Redesigning a minibinder against the kinase RsbW

The target was the serine/threonine-protein kinase RsbW from Cytophagales, possibly a single domain of it: MKQKIQLSCQTSALAELRRFLEQQLESTSLSERDRHQVTLAVEEVCANLIIHSHKCNGRDHIFLSMNDLPDRIIFEIEDQGEAFNLLQYETPDIQRVISEKRKGGLGIILVRKIMDEIQFESHQGTNTCRLIKFFQS

The starting design was a 77-residue helical minibinder: SPEEEKKELKGFVKLVSFYFYEFMRAEEKDEFIYRKLVIFVELLLDEADRLMKKMDSEELEDMKKELERMQEELKRQ

Computed backbone of the complex, before any changes:
Amino acid sequence: MKQKIQLSCQTSALAELRRFLEQQLESTSLSERDRHQVTLAVEEVCANLIIHSHKCNGRDHIFLSMNDLPDRIIFEIEDQGEAFNLLQYETPDIQRVISEKRKGGLGIILVRKIMDEIQFESHQGTNTCRLIKFFQS
Amino acid sequence: SPEEEKKELKGFVKLVSFYFYEFMRAEEKDEFIYRKLVIFVELLLDEADRLMKKMDSEELEDMKKELERMQEELKRQ
């Protein structure tokens, strides 16, 4: 069953997103622990889009869909504009992170550790980030 | 390989430790950073436990103890 939400690109939208995910994930096969983890991963992607791609411009929107399937959950996060390549981040360089005093490097690593598959596509200015979590059988 | 996985885990433990101490020193505690730390420590503990089934390593045991220490401290927040 597919559920959708539209979010304005403002930081207050992240609280709205969290409530939506908490409500929708209760009926899924995910454990409570996994629900918290996938919620954080989706929030991180949305936060990056709102802050970095859309510069907190409340006239811009992002669209989230959640599709609860027999063996997995698929989240699709859509926006318009320049593509954001979430997958460029690899193994952390501890010295570089410390020397740069970065606050934001943790989130992308978490998305990669939480989600089983991450896919990107961009067509005619529409960008889709797809996050897939498989159920444990 | 298990040795490569251990080396990678060591890097992540150092990284989470850096963010953990930054969080603990902060005057205002950011909830989003808190949630990230809690989950990161959970994931690394799972990885440490998985690797301990594949190899015996005092270094792995030490990393697990450090992660557990951070986890307990985060619970007090």

The site combined a hydrophobic patch (target L40, L106, I109 and L110) with nearby charges (target R18, R33, E43, E44 and K113), and the binder's second helix lay across it. The first helix reached target I94, V97 and I98 and the loop around target K101. The structures were computed, so every effect on binding described here is a prediction rather than a measurement.

Each candidate was made from the best design so far, the baseline, and compared with it. Its substitutions were kept only if it ranked higher. Residues belong to the binder unless marked as the target's.

The first candidate was F18→Y/E47→F. In helix 1, F18 had rested against target I98 and K101, while E47 in helix 2 had formed a salt bridge with target K113. The pair ranked lower than the start. Y18 held only target K101, and F47 found no lasting partner. The lost charge pair was a likely cost, though the two effects were not separated.

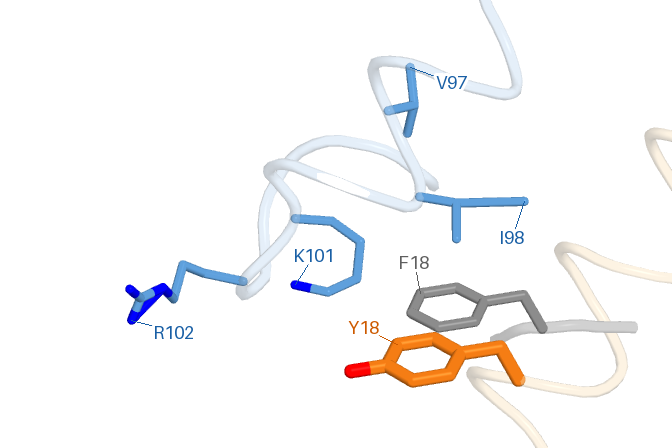
F18→Y beside target V97, I98, K101 and R102, with the old side chain gray, the new one orange and target residues blue. Throughout, dashed lines are the polar contacts of just the one model drawn; the discussion ignores those that don't recur across predictions.

In F18→H/E31→L/L37→R, the same phenylalanine changed along with two residues of helix 2: E31, paired with target R18, and L37, which grazed target L106. This candidate ranked far lower, and the binder could not be placed reliably on the target. That left no contacts to interpret, though removing a salt bridge and putting a charge near a hydrophobic patch were both plausible costs.

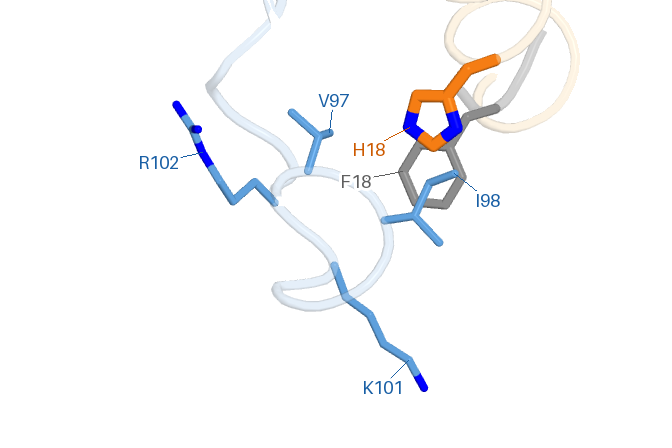
F18→H near target V97, I98, K101 and R102, with the variant laid onto the earlier design's pose.

F12→M/L15→A altered helix 1, where F12 had contacted target I109 and K113 and L15 had sat against target I94 and V97. The result was a lower ranking. M12 retained only target K113, and A15 touched target I98 instead of its former partners. Y19 and F40 also lost some packing, suggesting that the original side chains had helped seat both helices.

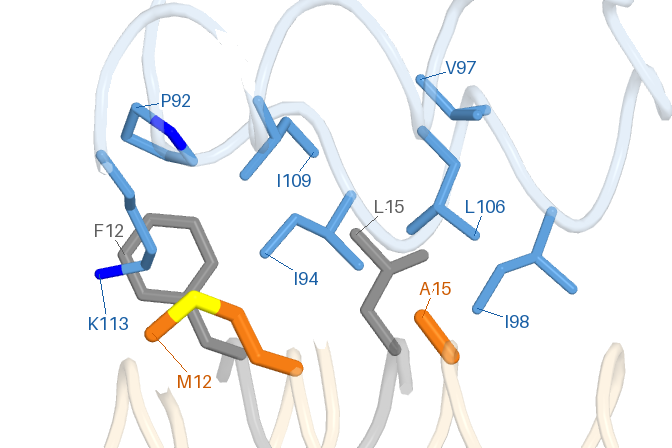
F12→M/L15→A among target I94, V97, I98, I109 and K113.

Next came F32→Y/L43→T in helix 2. F32 had lain against target L40 and E43, and L43 had lightly brushed target R33, Q37, L110, K113 and I114. The candidate ranked far below the baseline. Y32 traded packing with target E43 for a hydrogen bond to target E44, T43 made only faint contacts, and R35 lost target L40 while I39 gained target I114. These modest shifts did not explain so large a drop, although partly burying new hydroxyl groups may have been costly.

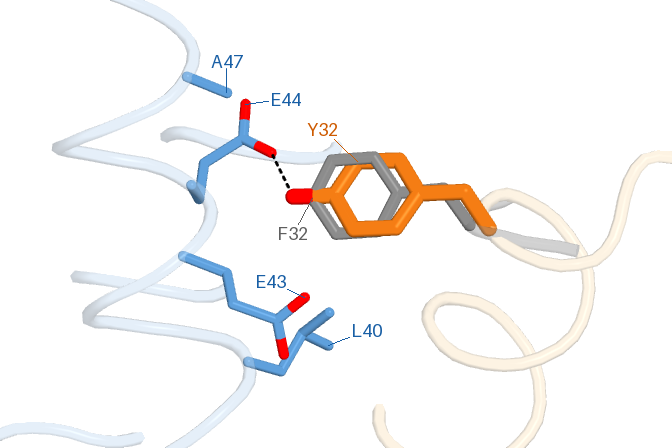
F32→Y with target L40, E43, E44 and A47.

E42→M/D46→E/E47→K changed the acidic stretch of helix 2. E42 and D46 had both paired with target R33, E42 had also hydrogen-bonded to target Q37, and E47 had paired with target K113. This version ranked lower. E46 preserved its salt bridge, but M42 merely leaned on target R33 and K47 had no stable contact. Removing negative charge opposite basic target residues was the likely problem.

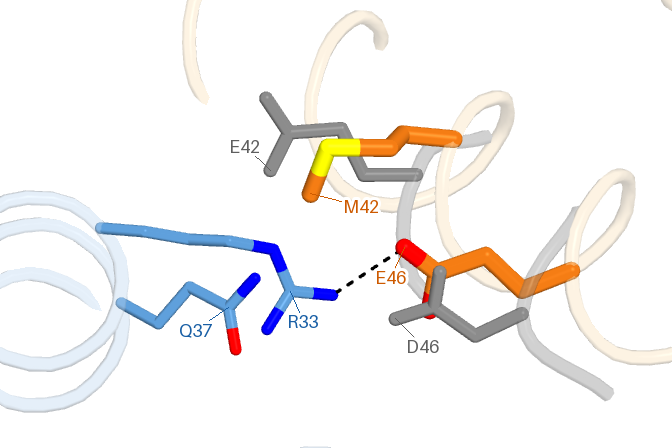
E42→M/D46→E opposite target R33 and Q37.

F18→L/F40→P replaced two aromatic rings: F18, beside target I98 and K101, and F40, which reached from helix 2 to target L106, I109, L110 and K113. It ranked far lower, with no dependable model of the complex. Proline probably both disrupted the helix and left the hydrophobic patch uncovered, though L18 could have contributed.

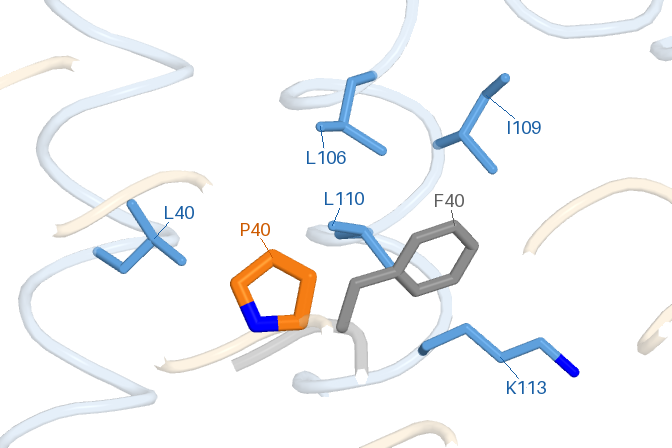
F40→P facing target L40, L106, I109, L110 and K113.

I33→F/V38→T replaced two helix 2 residues that had made no consistent contact with the target. It ranked higher and became the baseline, so both substitutions were carried forward. F33 reached target L106, while T38 stayed out of the interface. Y19 left target R102 and hydrogen-bonded to the backbone of target G104, and L43 settled against target K113. The ring probably helped by covering more hydrophobic surface, but its effect was not separated from that of T38.

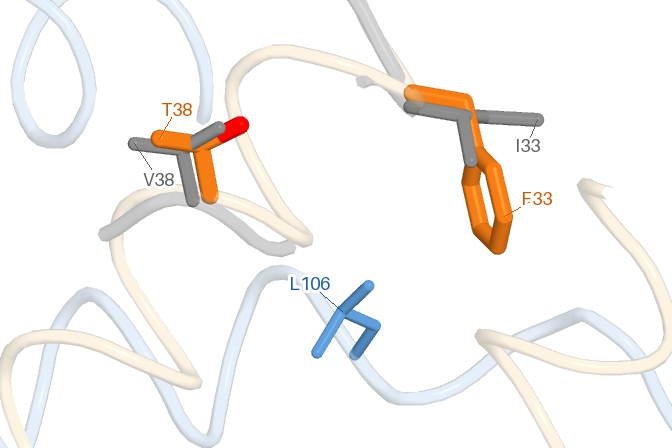
I33→F/V38→T shown with target L106.

On this baseline, F18→Y/F40→W/L43→F enlarged three side chains. F18 had touched target I98, K101 and R102, F40 had covered target L106, I109, L110 and K113, and L43 had met target K113. The ranking was far lower. Yet W40 kept its partners and added a hydrogen bond to the backbone of target L106, and F43 spread onto target Q37, L110 and I114. Meanwhile Y18 again held only target K101, L15 lost target I94, and K36 lost target L106. The extra bulk may have disturbed the overall fit despite the new contacts.

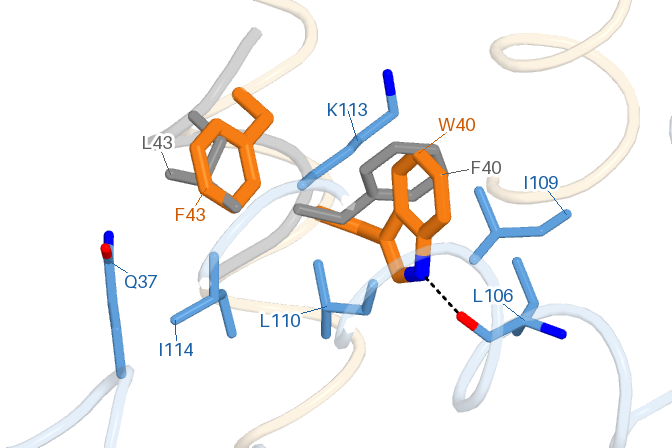
F40→W/L43→F against target Q37, L106, I109, L110, K113 and I114.

F18→H/E72→A replaced the ring beside target I98, K101 and R102, plus a helix 3 glutamate with no regular target partner. The ranking was essentially unchanged, and neither substitution was kept. H18 only skimmed target K101, and A72 remained off the interface, which suggested that the packing of F18 was dispensable.

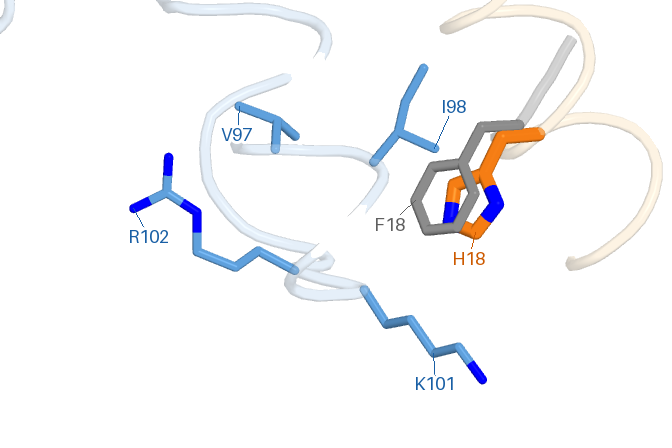
F18→H alongside target V97, I98, K101 and R102.

E31→K/L43→V/L44→H lay entirely in helix 2. On this baseline E31 had only grazed target R18, while L43 had rested on target K113 and L44 had just reached it. The candidate ranked lower. K31 had no lasting contact, and although V43 and H44 both met target K113, F40 lost that residue and F32 lost target L40 and E43. Repulsion between K31 and target R18, or the altered packing around target K113, may have shifted the helix.

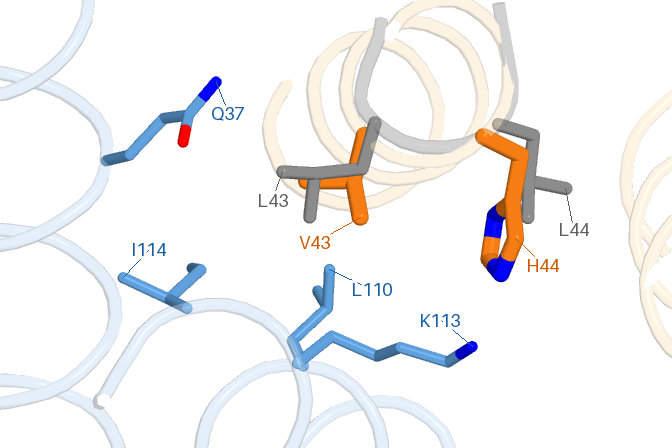
L43→V/L44→H near target Q37, L110, K113 and I114.

With I39→L/D46→N/E47→P, the helix 2 residues affected were I39, against target Q37 and L40, and the acids paired with target R33 and K113. This combination ranked far lower. L39 added contacts with target L110 and I114, but both salt bridges vanished and E42 lost its hydrogen bond to target Q37. The missing charges and a proline in the helix probably outweighed any gain in packing.

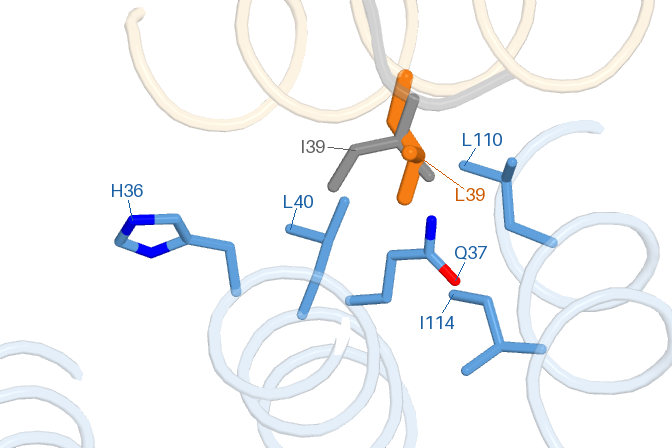
I39→L among target H36, Q37, L40, L110 and I114.

Then came R35→G/F40→M/E42→R, also in helix 2. R35 had paired with target E43 and lain against target L40 and the similarly charged R18. F40 had covered the hydrophobic patch, and E42 had engaged target R33 and Q37. The candidate ranked far below the baseline, and its position on the target was too uncertain to read. Glycine may have loosened the helix, methionine may have filled the patch poorly, and R42 would have faced another arginine.

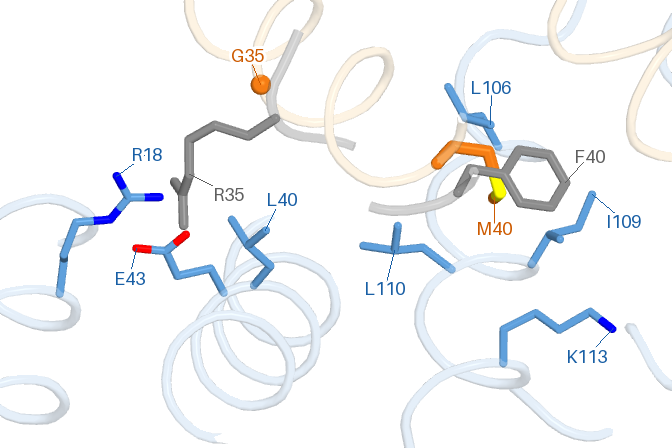
R35→G/F40→M with target R18, L40, E43, L106, I109, L110 and K113.

K36→H/E42→M changed that same glutamate and a helix 2 lysine, which had stretched along target L40, L106 and L110 and paired with target E44. A far lower ranking followed. H36 kept the packing but made a hydrogen bond in place of the salt bridge, M42 only rested on target R33, and E47 lost its pairing with target K113. Since much of the packing survived, the lost charge pairs were the likelier cause.

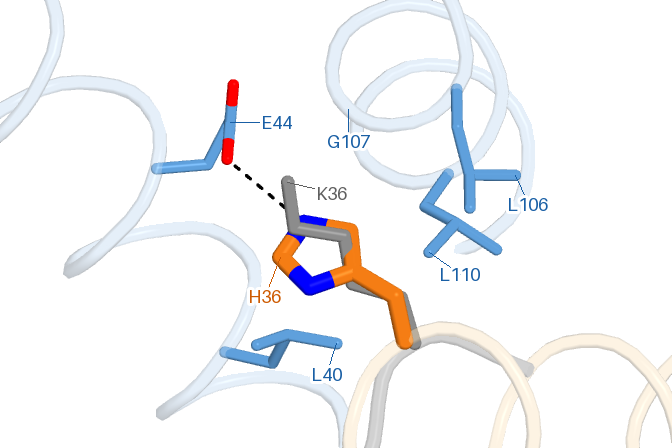
K36→H beside target L40, E44, L106 and L110.

In helix 1, F12→Y/F18→H exchanged two rings. F12 had contacted target I94, I109 and K113, and F18 had contacted target I98, K101 and R102. The candidate ranked about level with the baseline and was not kept. Y12 retained the same partners, H18 hydrogen-bonded to the backbone of target R102 while touching target I98 and K101, and Y19 gained a hydrogen bond to the backbone of target L106. Both rings seemed tolerated, but the added bonds brought no clear predicted benefit.

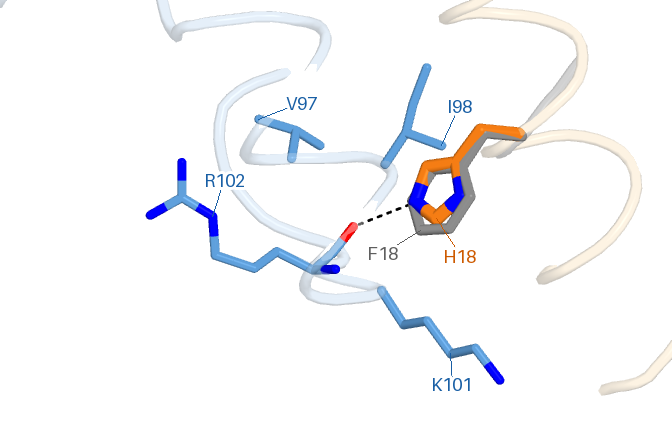
F18→H next to target V97, I98, K101 and R102.

P2→L/F32→M combined a position at the start of helix 1, off the interface, with the helix 2 ring that had lain on target L40 and E43. It ranked about the same, leaving the baseline in place. L2 made no regular contact, M32 only brushed target R18 and L40, and E47 lost its salt bridge. The contacts did not explain why these losses cost so little.

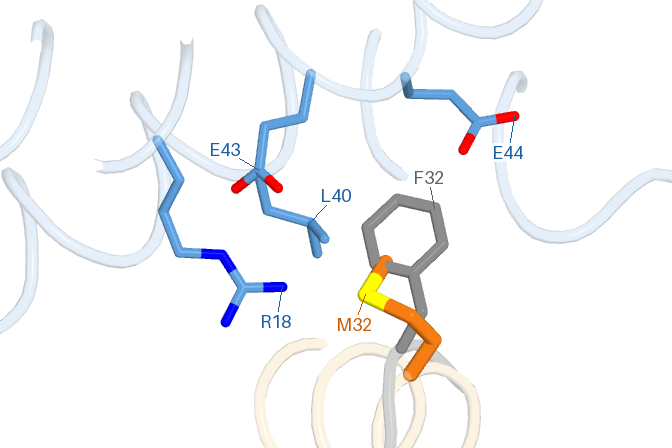
F32→M near target R18, L40, E43 and E44.

F18→H/E22→I/L37→V spanned helices 1 and 2. F18 had sat against target I98, K101 and R102, E22 had skimmed target K103, and L37 had no consistent partner on this baseline. The candidate ranked higher, and all three substitutions were kept. H18 met target V97, I98 and K101 and hydrogen-bonded to the backbone of target R102. I22 and F33 both settled on target K103, V37 grazed target L106, and Y19 added a hydrogen bond to that leucine's backbone, while F12 lost target I109. Because H18 had appeared before without a gain, I22 or V37 probably mattered, perhaps through isoleucine covering the nonpolar stem of target K103.

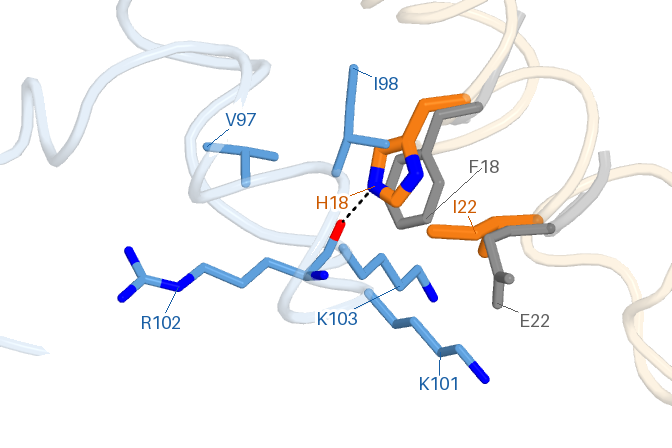
F18→H/E22→I with target V97, I98, K101, R102 and K103.

That candidate was the best overall and ranked higher than the start, with a confidently predicted interface. It carried F18→H/E22→I/I33→F/L37→V/V38→T: SPEEEKKELKGFVKLVSHYFYIFMRAEEKDEFFYRKVTIFVELLLDEADRLMKKMDSEELEDMKKELERMQEELKRQ

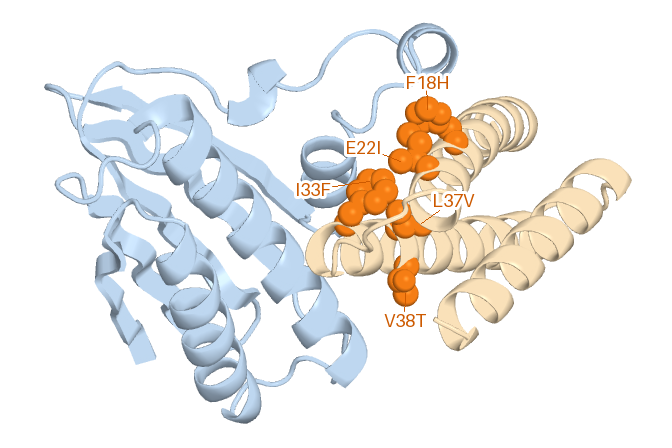
The whole final complex, with the target pale blue, the binder pale orange and the side chains that differ from the start as orange spheres.

The predictions favored a binder with an unbroken second helix, a hydrophobic center and matching charges around it. That meant F40 over target L106, I109 and L110, with I39 against target L40, an aromatic ring at 33 and leucine at 43. Basic R35 and K36 faced target E43 and E44, while acids at 31, 42, 46 and 47 faced target R18, R33 and K113. On helix 1, they favored a ring at 12 and leucine at 15, with H18 and Y19 bonding to the target's backbone and a nonpolar side chain at 22 against target K103.

Substitutions always came in groups, so these preferences remain inferences. The changes to avoid, going by the predictions, were proline or glycine in helix 2, removing or reversing its paired charges, adding polar groups beside the hydrophobic patch, and enlarging several interface side chains at once, even when that added contacts.